Editing a nanobody against a Marinomonas STAS domain

The starting design is a nanobody that sits against a largely helical surface of its target, a STAS domain-containing protein from Marinomonas, using both its CDR loops and its framework. All structures and binding outcomes here come from computational prediction, not measurement.

Target sequence: MSYVEIYDDLIKVKLFGVVNRFDDYTLEFLSDMKVSKIEFDFKNAETIDSYFVGLFFMLYTKGTISFDFYRVNNYCRDVLDMACVYQLVNY

Starting nanobody, numbered sequentially along the chain: QVQLQESGGGLVQAGGSLRLSCAASGNIHSDDFMGWYRQAPGKEREFVAAIFNPETKAYADSVKGRFTISRDNAKNTVYLQMNSLKPEDTAVYYCASISWGYWGQGTQVTVSS

Predicted starting complex, target first:
């Protein structure tokens, strides 16, 4: 589950619990937004899967968005590190 | 489940070209982000390129303008065309299904000066 707060040029995404393709249509909605920054807050996330990483790449390939990741736990970090996402975002 | 197998690596002179192929044993779904990564001895693995479709691609800054990622879904194959190769491109190159978390075994690319 994710909650989204929208500002003029910034989107804040708060991740909750288990984040996977079956429970989170909100992340697909982000691909339609015109912002220069997205912040992901993992404080309440338990896990993500590789499908979340695929959605991240969909946003990243737009080439116009910078990303900040906050409060990433070890389980989520392991998934992100497999795909070297830390090379593409600000931690 | 998909198994990924890289091929096309080898020894090449600086300034030369290689084309890597990544064959999948199962269907590469249209909603898969596919990618290439590389790892040189004693270094961290690094992102090289990713592709969803011909209009949706990303490249690491170090390879932009020199490398081209492409895919042929009918052949279940992803390619990496590497031009203007430099010694710092020497690494094992891995194909990945980013969206599903599958990784190939790697193919060695060695660029001599």
């Amino acid at each position: 589950m994710s909650y989204v707060e929208i500002y003029d040029d910034l989107i804040k995404v708060k991740l909750f619990g288990v984040v996977n393709r079956f429970d989170d249509y909100t992340l697909e909605f982000l691909s339609d937004m015109k912002v220069s920054k997205i912040e992901f807050d993992f404080k309440n996330a338990e896990t993500i899967d590789s499908y979340f990483v695929g959605l991240f790449f969909m946003l990243y390939t737009k080439g116009t968005i910078s990303f900040d990741f906050y409060r990433v736990n070890n389980y989520c970090r392991d998934v992100l590190d497999m795909a070297c996402v830390y090379q593409l975002v600000n931690y | 489940q998909v198994q990924l197998q890289e091929s096309g690596g080898g020894l090449v002179q600086a300034g030369g070209s290689l084309r890597l192929s990544c064959a999948a044993s199962g269907n590469i779904h249209s909603d898969d982000f596919m990618g290439w990564y590389r790892q040189a001895p004693g270094k961290e693995r690094e992102f090289v390129a990713a592709i969803f479709n011909p209009e949706t691609k990303a490249y690491a800054d170090s390879v932009k303008g020199r490398f081209t990622i492409s895919r042929d879904n009918a052949k279940n194959t992803v390619y990496l065309q590497m031009n203007s190769l430099k010694p710092e491109d020497t690494a094992v190159y891995y194909c990945a299904s980013i969206s599903w978390g599958y990784w190939g075994q790697g193919t060695q690319v060695t660029v001599s000066s």

The binder's Phe33, Phe47, Ala50 and Ile98 gather around target Phe57. Framework residues Tyr37, Glu44, Arg45 and Phe47 hydrogen-bond to the target stretch from Met82 to Gln87, while CDR3 reaches target Arg21, Ser50 and Tyr51. Each trial edits the best design so far, called the reference, and every edit is in the binder.

1. What does p.Ala58Val/p.Ile98Leu/p.Ser99Pro do? Ala58 rests against target Tyr60, Ile98 against target Val53 and Phe57, and Ser99 hydrogen-bonds to the backbone at target Ser50 and Tyr51. Predicted affinity decreases sharply, and the variant cannot be placed reliably. Proline lacks a backbone NH and might disrupt that bonding, but no edit is isolated.

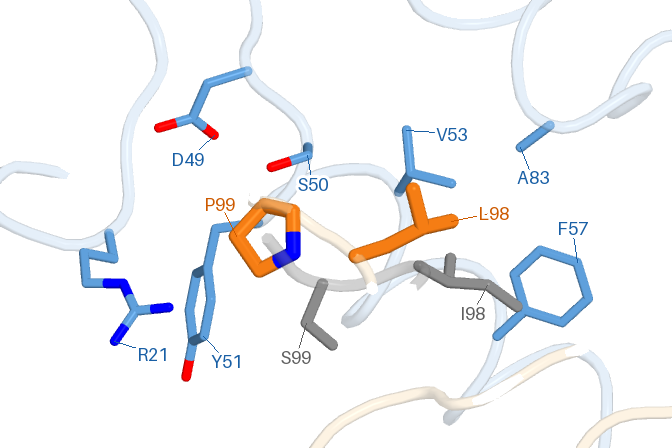
p.Ile98Leu/p.Ser99Pro overlaid on the reference pose near target Ser50, Tyr51, Val53 and Phe57, with old side chains gray, new ones orange and target residues blue. Dashes in these pictures mark polar contacts in a single prediction; the text counts only contacts that most of the models share.

2. How does p.Ala58Gly fare, removing the methyl group that meets target Tyr60? It is predicted to impair binding. Gly58 only grazes target Thr61, which binder Thr56 no longer touches, although binder Phe47 and Tyr59 pick up contacts with target Tyr60. Position 58 probably needs a side chain to fill this space.

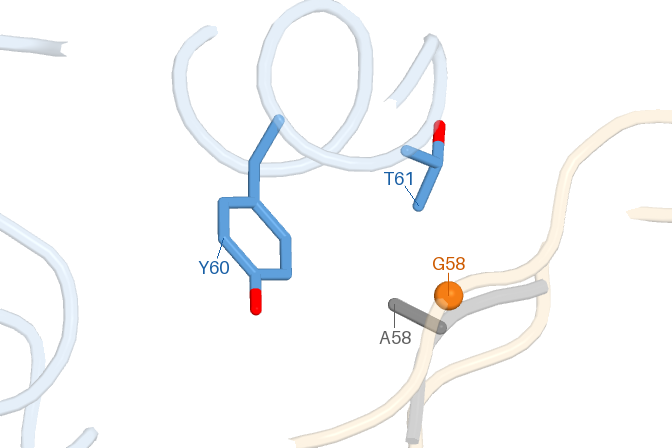
p.Ala58Gly beside target Tyr60 and Thr61.

3. What about p.Asp31Val/p.Ala58Leu/p.Ser99Leu? Asp31 has no stable target contact, Ala58 meets target Tyr60, and Ser99 bonds to target Ser50 and Tyr51. Predicted affinity decreases. Val31 stays off the interface, and Leu58 touches target Tyr60 and Thr61. Leu99 keeps the Ser50 bond but trades the Tyr51 bond for packing against target Tyr51 and Gly54, possibly a poor exchange.

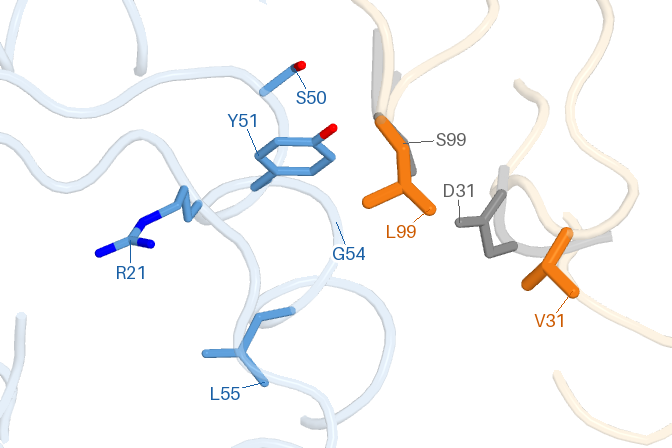
p.Ser99Leu/p.Asp31Val with target Arg21, Ser50, Tyr51 and Gly54.

4. And p.Ala58Leu alone, replacing the alanine beside target Tyr60? Predicted affinity increases, and this variant becomes the reference. Leu58 reaches target Phe57, Tyr60, Thr61 and Leu88, while a backbone hydrogen bond of binder Arg45 moves from target Gln87 to Tyr86. Leucine likely buries greasy surface that alanine leaves uncovered. The previous loss therefore points to Val31, Leu99 or both.

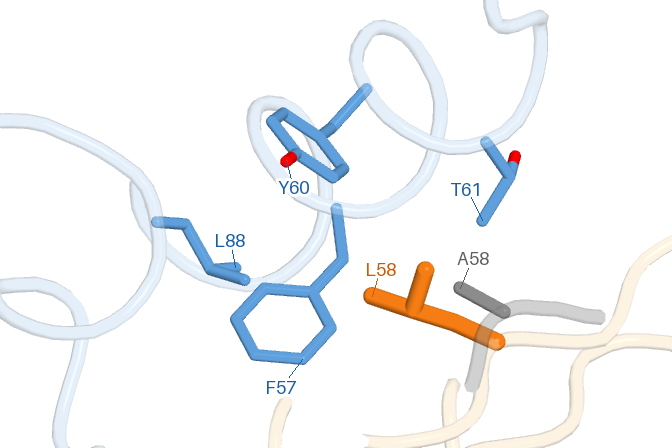
p.Ala58Leu among target Phe57, Tyr60, Thr61 and Leu88.

5. What follows from p.Ile98Trp, where isoleucine lies against target Val53 and Phe57? The edit is predicted to impair binding severely, and no dependable pose emerges. The indole ring is probably too bulky for this spot against the helix.

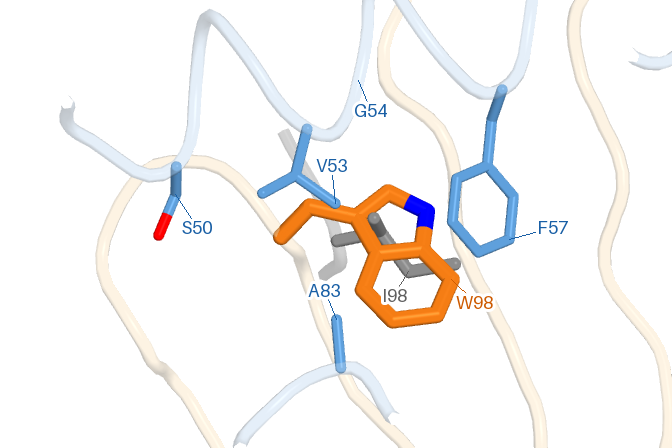
p.Ile98Trp overlaid on the reference pose near target Val53, Gly54 and Phe57.

6. How does p.Asp31Glu/p.Thr56Tyr/p.Leu58Arg compare? Asp31 is off the interface, Thr56 touches target Thr61, and Leu58 covers target Phe57, Tyr60, Thr61 and Leu88. Predicted affinity decreases steeply, leaving the docking uncertain. Putting arginine's charge into a hydrophobic patch is a plausible cause, though the other edits may contribute.

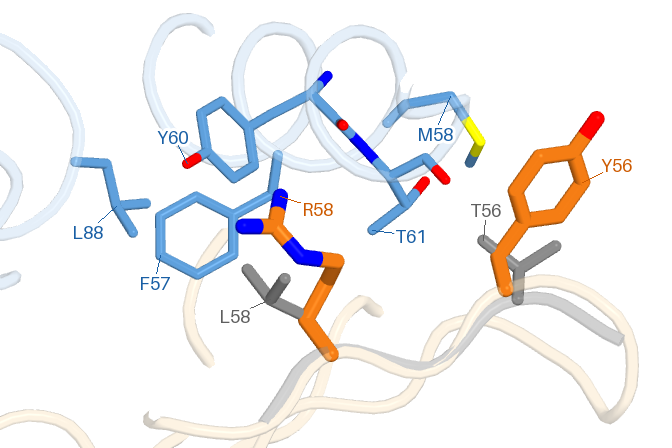
p.Leu58Arg/p.Thr56Tyr overlaid on the reference pose near target Phe57, Tyr60, Thr61 and Leu88.

7. What happens with p.Ile98Thr, a smaller, polar replacement for the isoleucine against target Val53 and Phe57? Predicted affinity decreases greatly, and the binder shifts. Thr98 now touches and hydrogen-bonds to target Ser50. Binder Phe33 leaves target Met58 and Thr61 for Gly54, and binder Arg45 loses its bond to target Met82. Hydrophobic packing at position 98 seems to hold the whole pose in register.

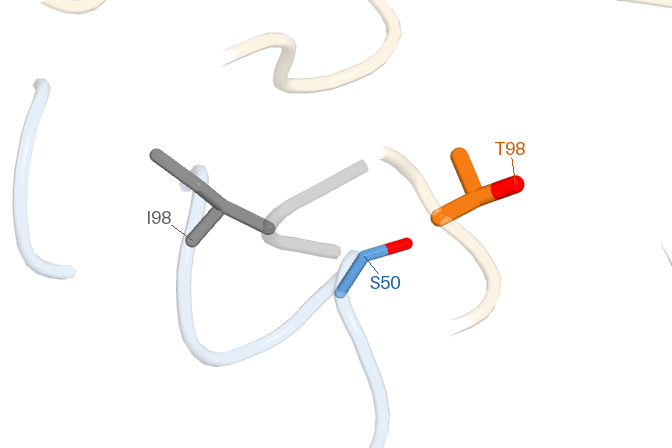
p.Ile98Thr beside target Ser50, with the two binders superimposed.

8. What of p.Gly101Asn, at a glycine that only brushes target Ser50? It is predicted to impair binding badly. The pose moves, Asn101 skims target Met82, and binder Phe33 and Arg45 lose the same contacts as in trial 7. Glycine may permit a CDR3 conformation that a side chain disturbs.

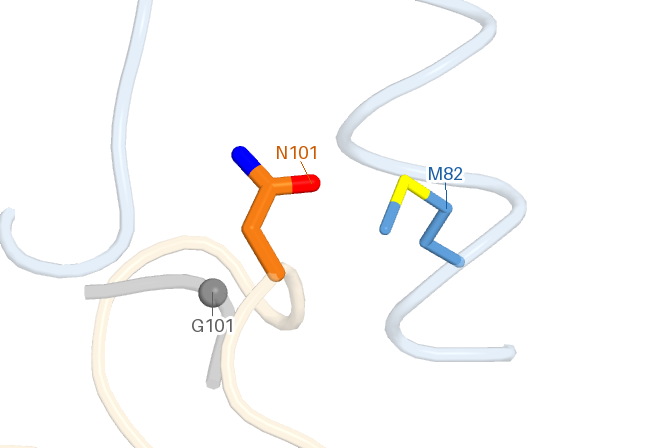
p.Gly101Asn beside target Met82, with the two binders superimposed.

9. Where does p.His29Glu/p.Phe33Val/p.Phe52Leu lead? His29 makes no lasting target contact, Phe33 spans target Phe57, Met58 and Thr61, and Phe52 meets target Met58. The combination is predicted to improve binding and becomes the reference. Val33 and Leu52 both touch target Met58, Glu29 stays clear, and binder Arg45 bonds to target Gln87 again instead of Tyr86. Binder Ala50 loosens from target Phe57, and Leu58 from target Leu88. Smaller side chains may relieve crowding, but the contacts do not explain the gain or single out an edit.

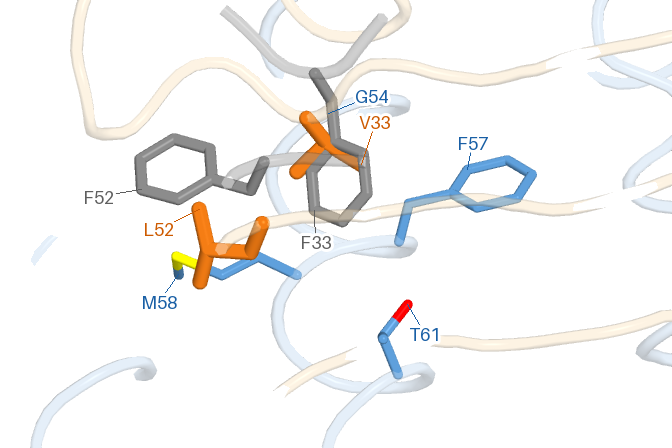
p.Phe33Val/p.Phe52Leu near target Phe57, Met58 and Thr61.

10. What does p.Leu58Phe/p.Ile98Val/p.Trp100Tyr bring? Leu58 now lies against target Tyr60 and Thr61, and Ile98 against target Val53 and Phe57. Trp100 leans on target Arg21 and has a backbone hydrogen bond to target Ser50. Predicted affinity decreases sharply, with no trustworthy pose. These swaps look conservative, but each reshapes a contact, and any could be responsible.

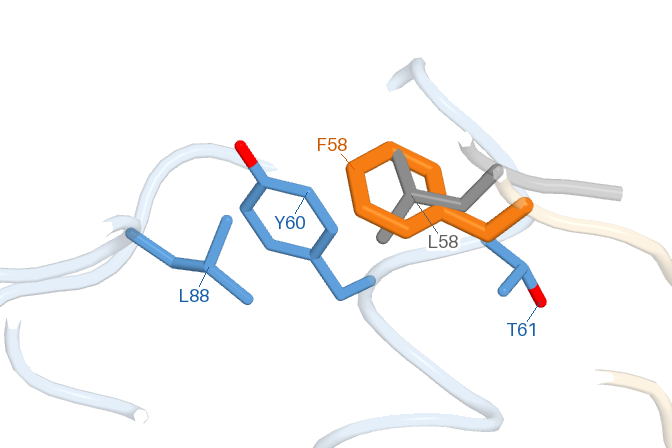
p.Leu58Phe near target Tyr60, Thr61 and Leu88.

11. How about p.Thr56Tyr/p.Ile98Leu/p.Ser99Lys? Thr56 touches target Thr61, Ile98 meets target Val53 and Phe57, and Ser99 now makes backbone hydrogen bonds to target Arg21 and Ser50. Predicted affinity is essentially unchanged, so the reference stays. Tyr56 reaches target Thr61 and Lys62, Leu98 keeps only target Phe57, and Lys99 keeps only the bond to target Ser50. Gains and losses may cancel; at least in this combination, all three edits are tolerated.

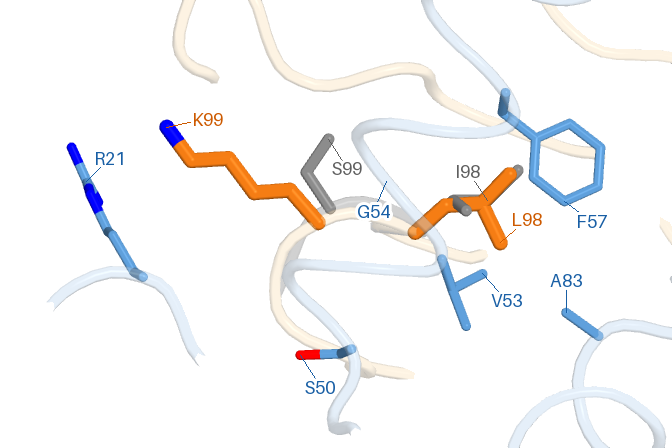
p.Ile98Leu/p.Ser99Lys near target Arg21, Ser50, Val53 and Phe57.

12. What comes of p.Leu52Pro/p.Leu58Phe/p.Ile98Leu? Leu52 contacts target Met58, Leu58 target Tyr60 and Thr61, and Ile98 target Val53 and Phe57. A large decrease in affinity is predicted, and the binder's position is unresolved. Since Leu98 is tolerated in trial 11, suspicion falls on proline distorting CDR2 or on the rigid ring of Phe58, shared with trial 10.

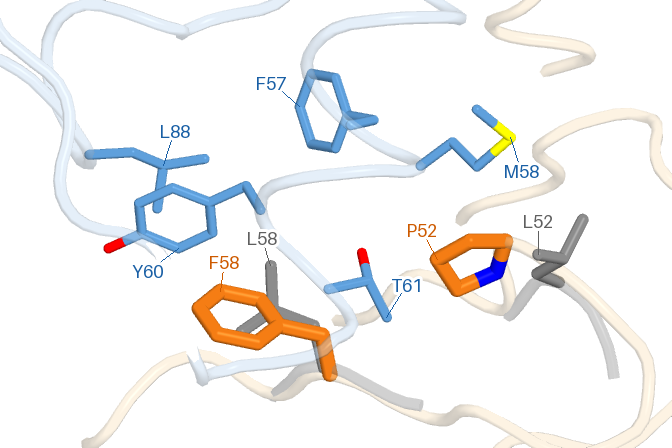
p.Leu58Phe/p.Leu52Pro overlaid on the reference pose near target Met58, Tyr60 and Thr61.

13. What is the effect of p.Ile98Pro/p.Ser99Asn/p.Trp100Gly? Together the original residues engage target Val53, Phe57, Ser50 and Arg21. The set is predicted to impair binding heavily and yields no credible complex. Removing two hydrophobic side chains while altering backbone flexibility probably dismantles the CDR3 contact surface.

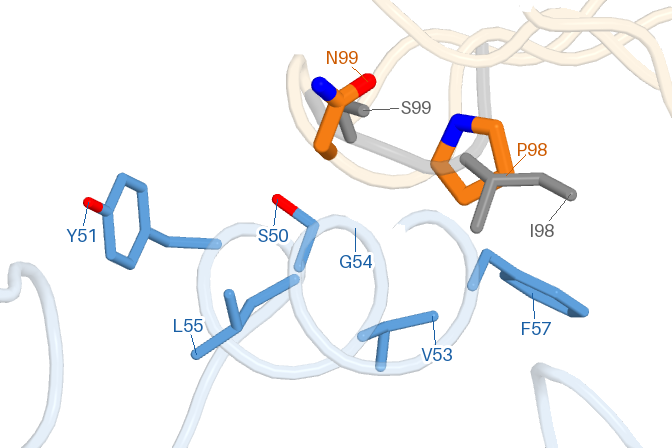
p.Ser99Asn/p.Ile98Pro near target Ser50, Tyr51, Val53 and Phe57.

14. And p.Val33Ile/p.Thr56Asp/p.Gly101His? Val33 touches target Met58, Thr56 touches target Thr61, and Gly101 lies just within reach of target Ser50. Predicted affinity decreases drastically, without a reliable pose. Losing the glycine echoes trial 8, although the added bulk at 33 or charge at 56 could also matter.

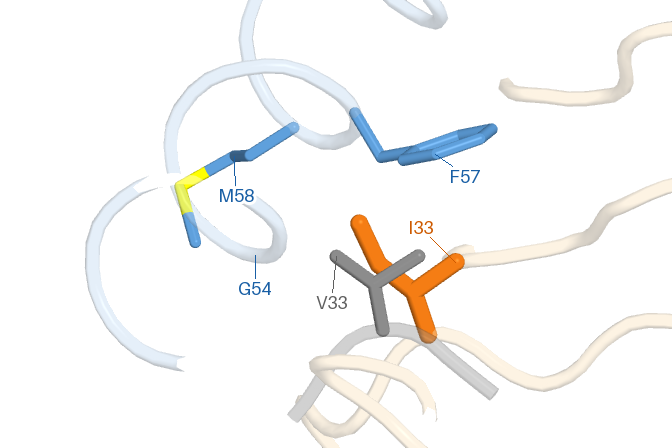
p.Val33Ile near target Gly54, Phe57 and Met58.

15. What does p.Thr56Ile do to the threonine's contact with target Thr61? Predicted affinity decreases by a wide margin. Yet Ile56 still touches target Thr61, and the other change is only binder Arg45 switching its backbone bond from target Gln87 to Tyr86. The contacts do not explain this. Threonine and the tolerated tyrosine both carry a hydroxyl, so some polarity may help.

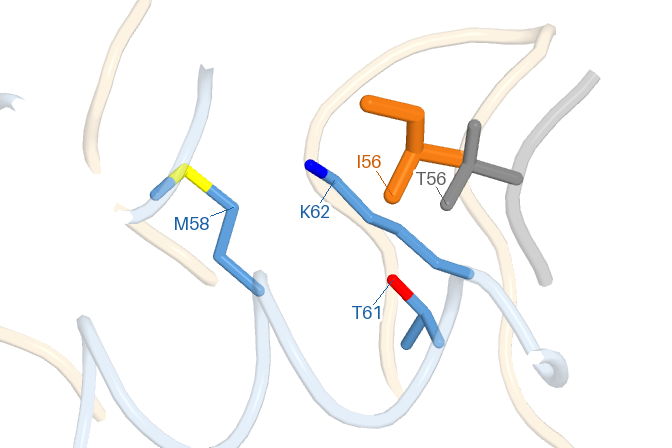
p.Thr56Ile near target Met58, Thr61 and Lys62.

16. How does p.Ala50Lys/p.Ile98Leu/p.Gly101Ser fare? Ala50 lightly touches target Phe57, Ile98 meets target Val53 and Phe57, and Gly101 brushes target Ser50. It is predicted to impair binding severely, and the pose is undetermined. A long, charged lysine beside target Phe57 and the loss of glycine are both plausible causes.

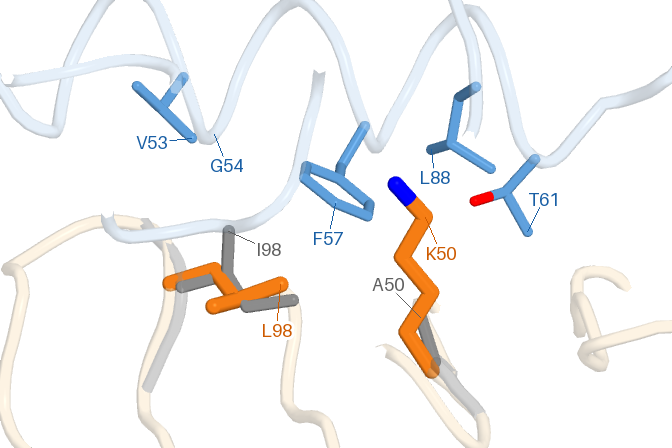
p.Ile98Leu/p.Ala50Lys overlaid on the reference pose near target Val53, Phe57 and Leu88.

The best design overall is the reference from trial 9, carrying p.His29Glu/p.Phe33Val/p.Phe52Leu/p.Ala58Leu. Its predicted affinity is far higher than the starting design's, and its interface is modelled with confidence.

Final sequence: QVQLQESGGGLVQAGGSLRLSCAASGNIESDDVMGWYRQAPGKEREFVAAILNPETKLYADSVKGRFTISRDNAKNTVYLQMNSLKPEDTAVYYCASISWGYWGQGTQVTVSS

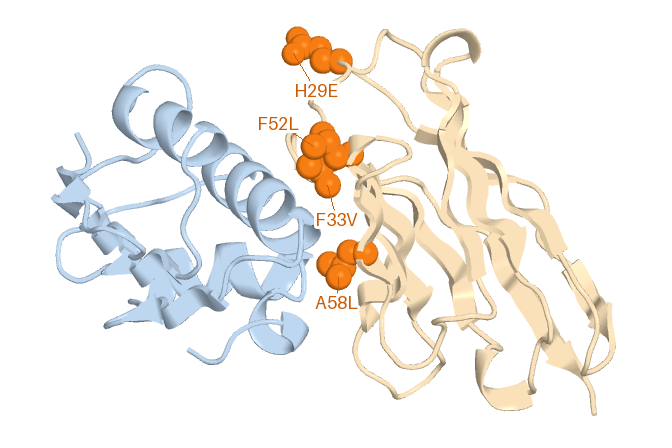
The final complex, with the target pale blue, the binder pale orange and side chains that differ from the start as orange spheres.

What does this target want from a binder? The predictions favor moderately sized aliphatic side chains along its helix: isoleucine at binder position 98 against target Val53 and Phe57, and leucine at 58 against target Tyr60 and Thr61. Binder Val33 and Leu52 suit target Met58, though they are tested only together and alongside Glu29. The favored design keeps binder Thr56, a small Ala50 and Gly101, with Ser99 and Trp100 engaging target Arg21 and Ser50. Framework residues Tyr37, Glu44, Arg45, Phe47 and Trp103, never edited, supply hydrogen bonds and packing along target Met82 to Gln87.

The predictions argue against tryptophan or threonine at binder position 98, glycine at 58, isoleucine at 56 and asparagine at 101. On weaker evidence from combined edits, they also disfavor prolines in the contacting loops, charges near target Phe57, phenylalanine at 58 and other replacements for Gly101.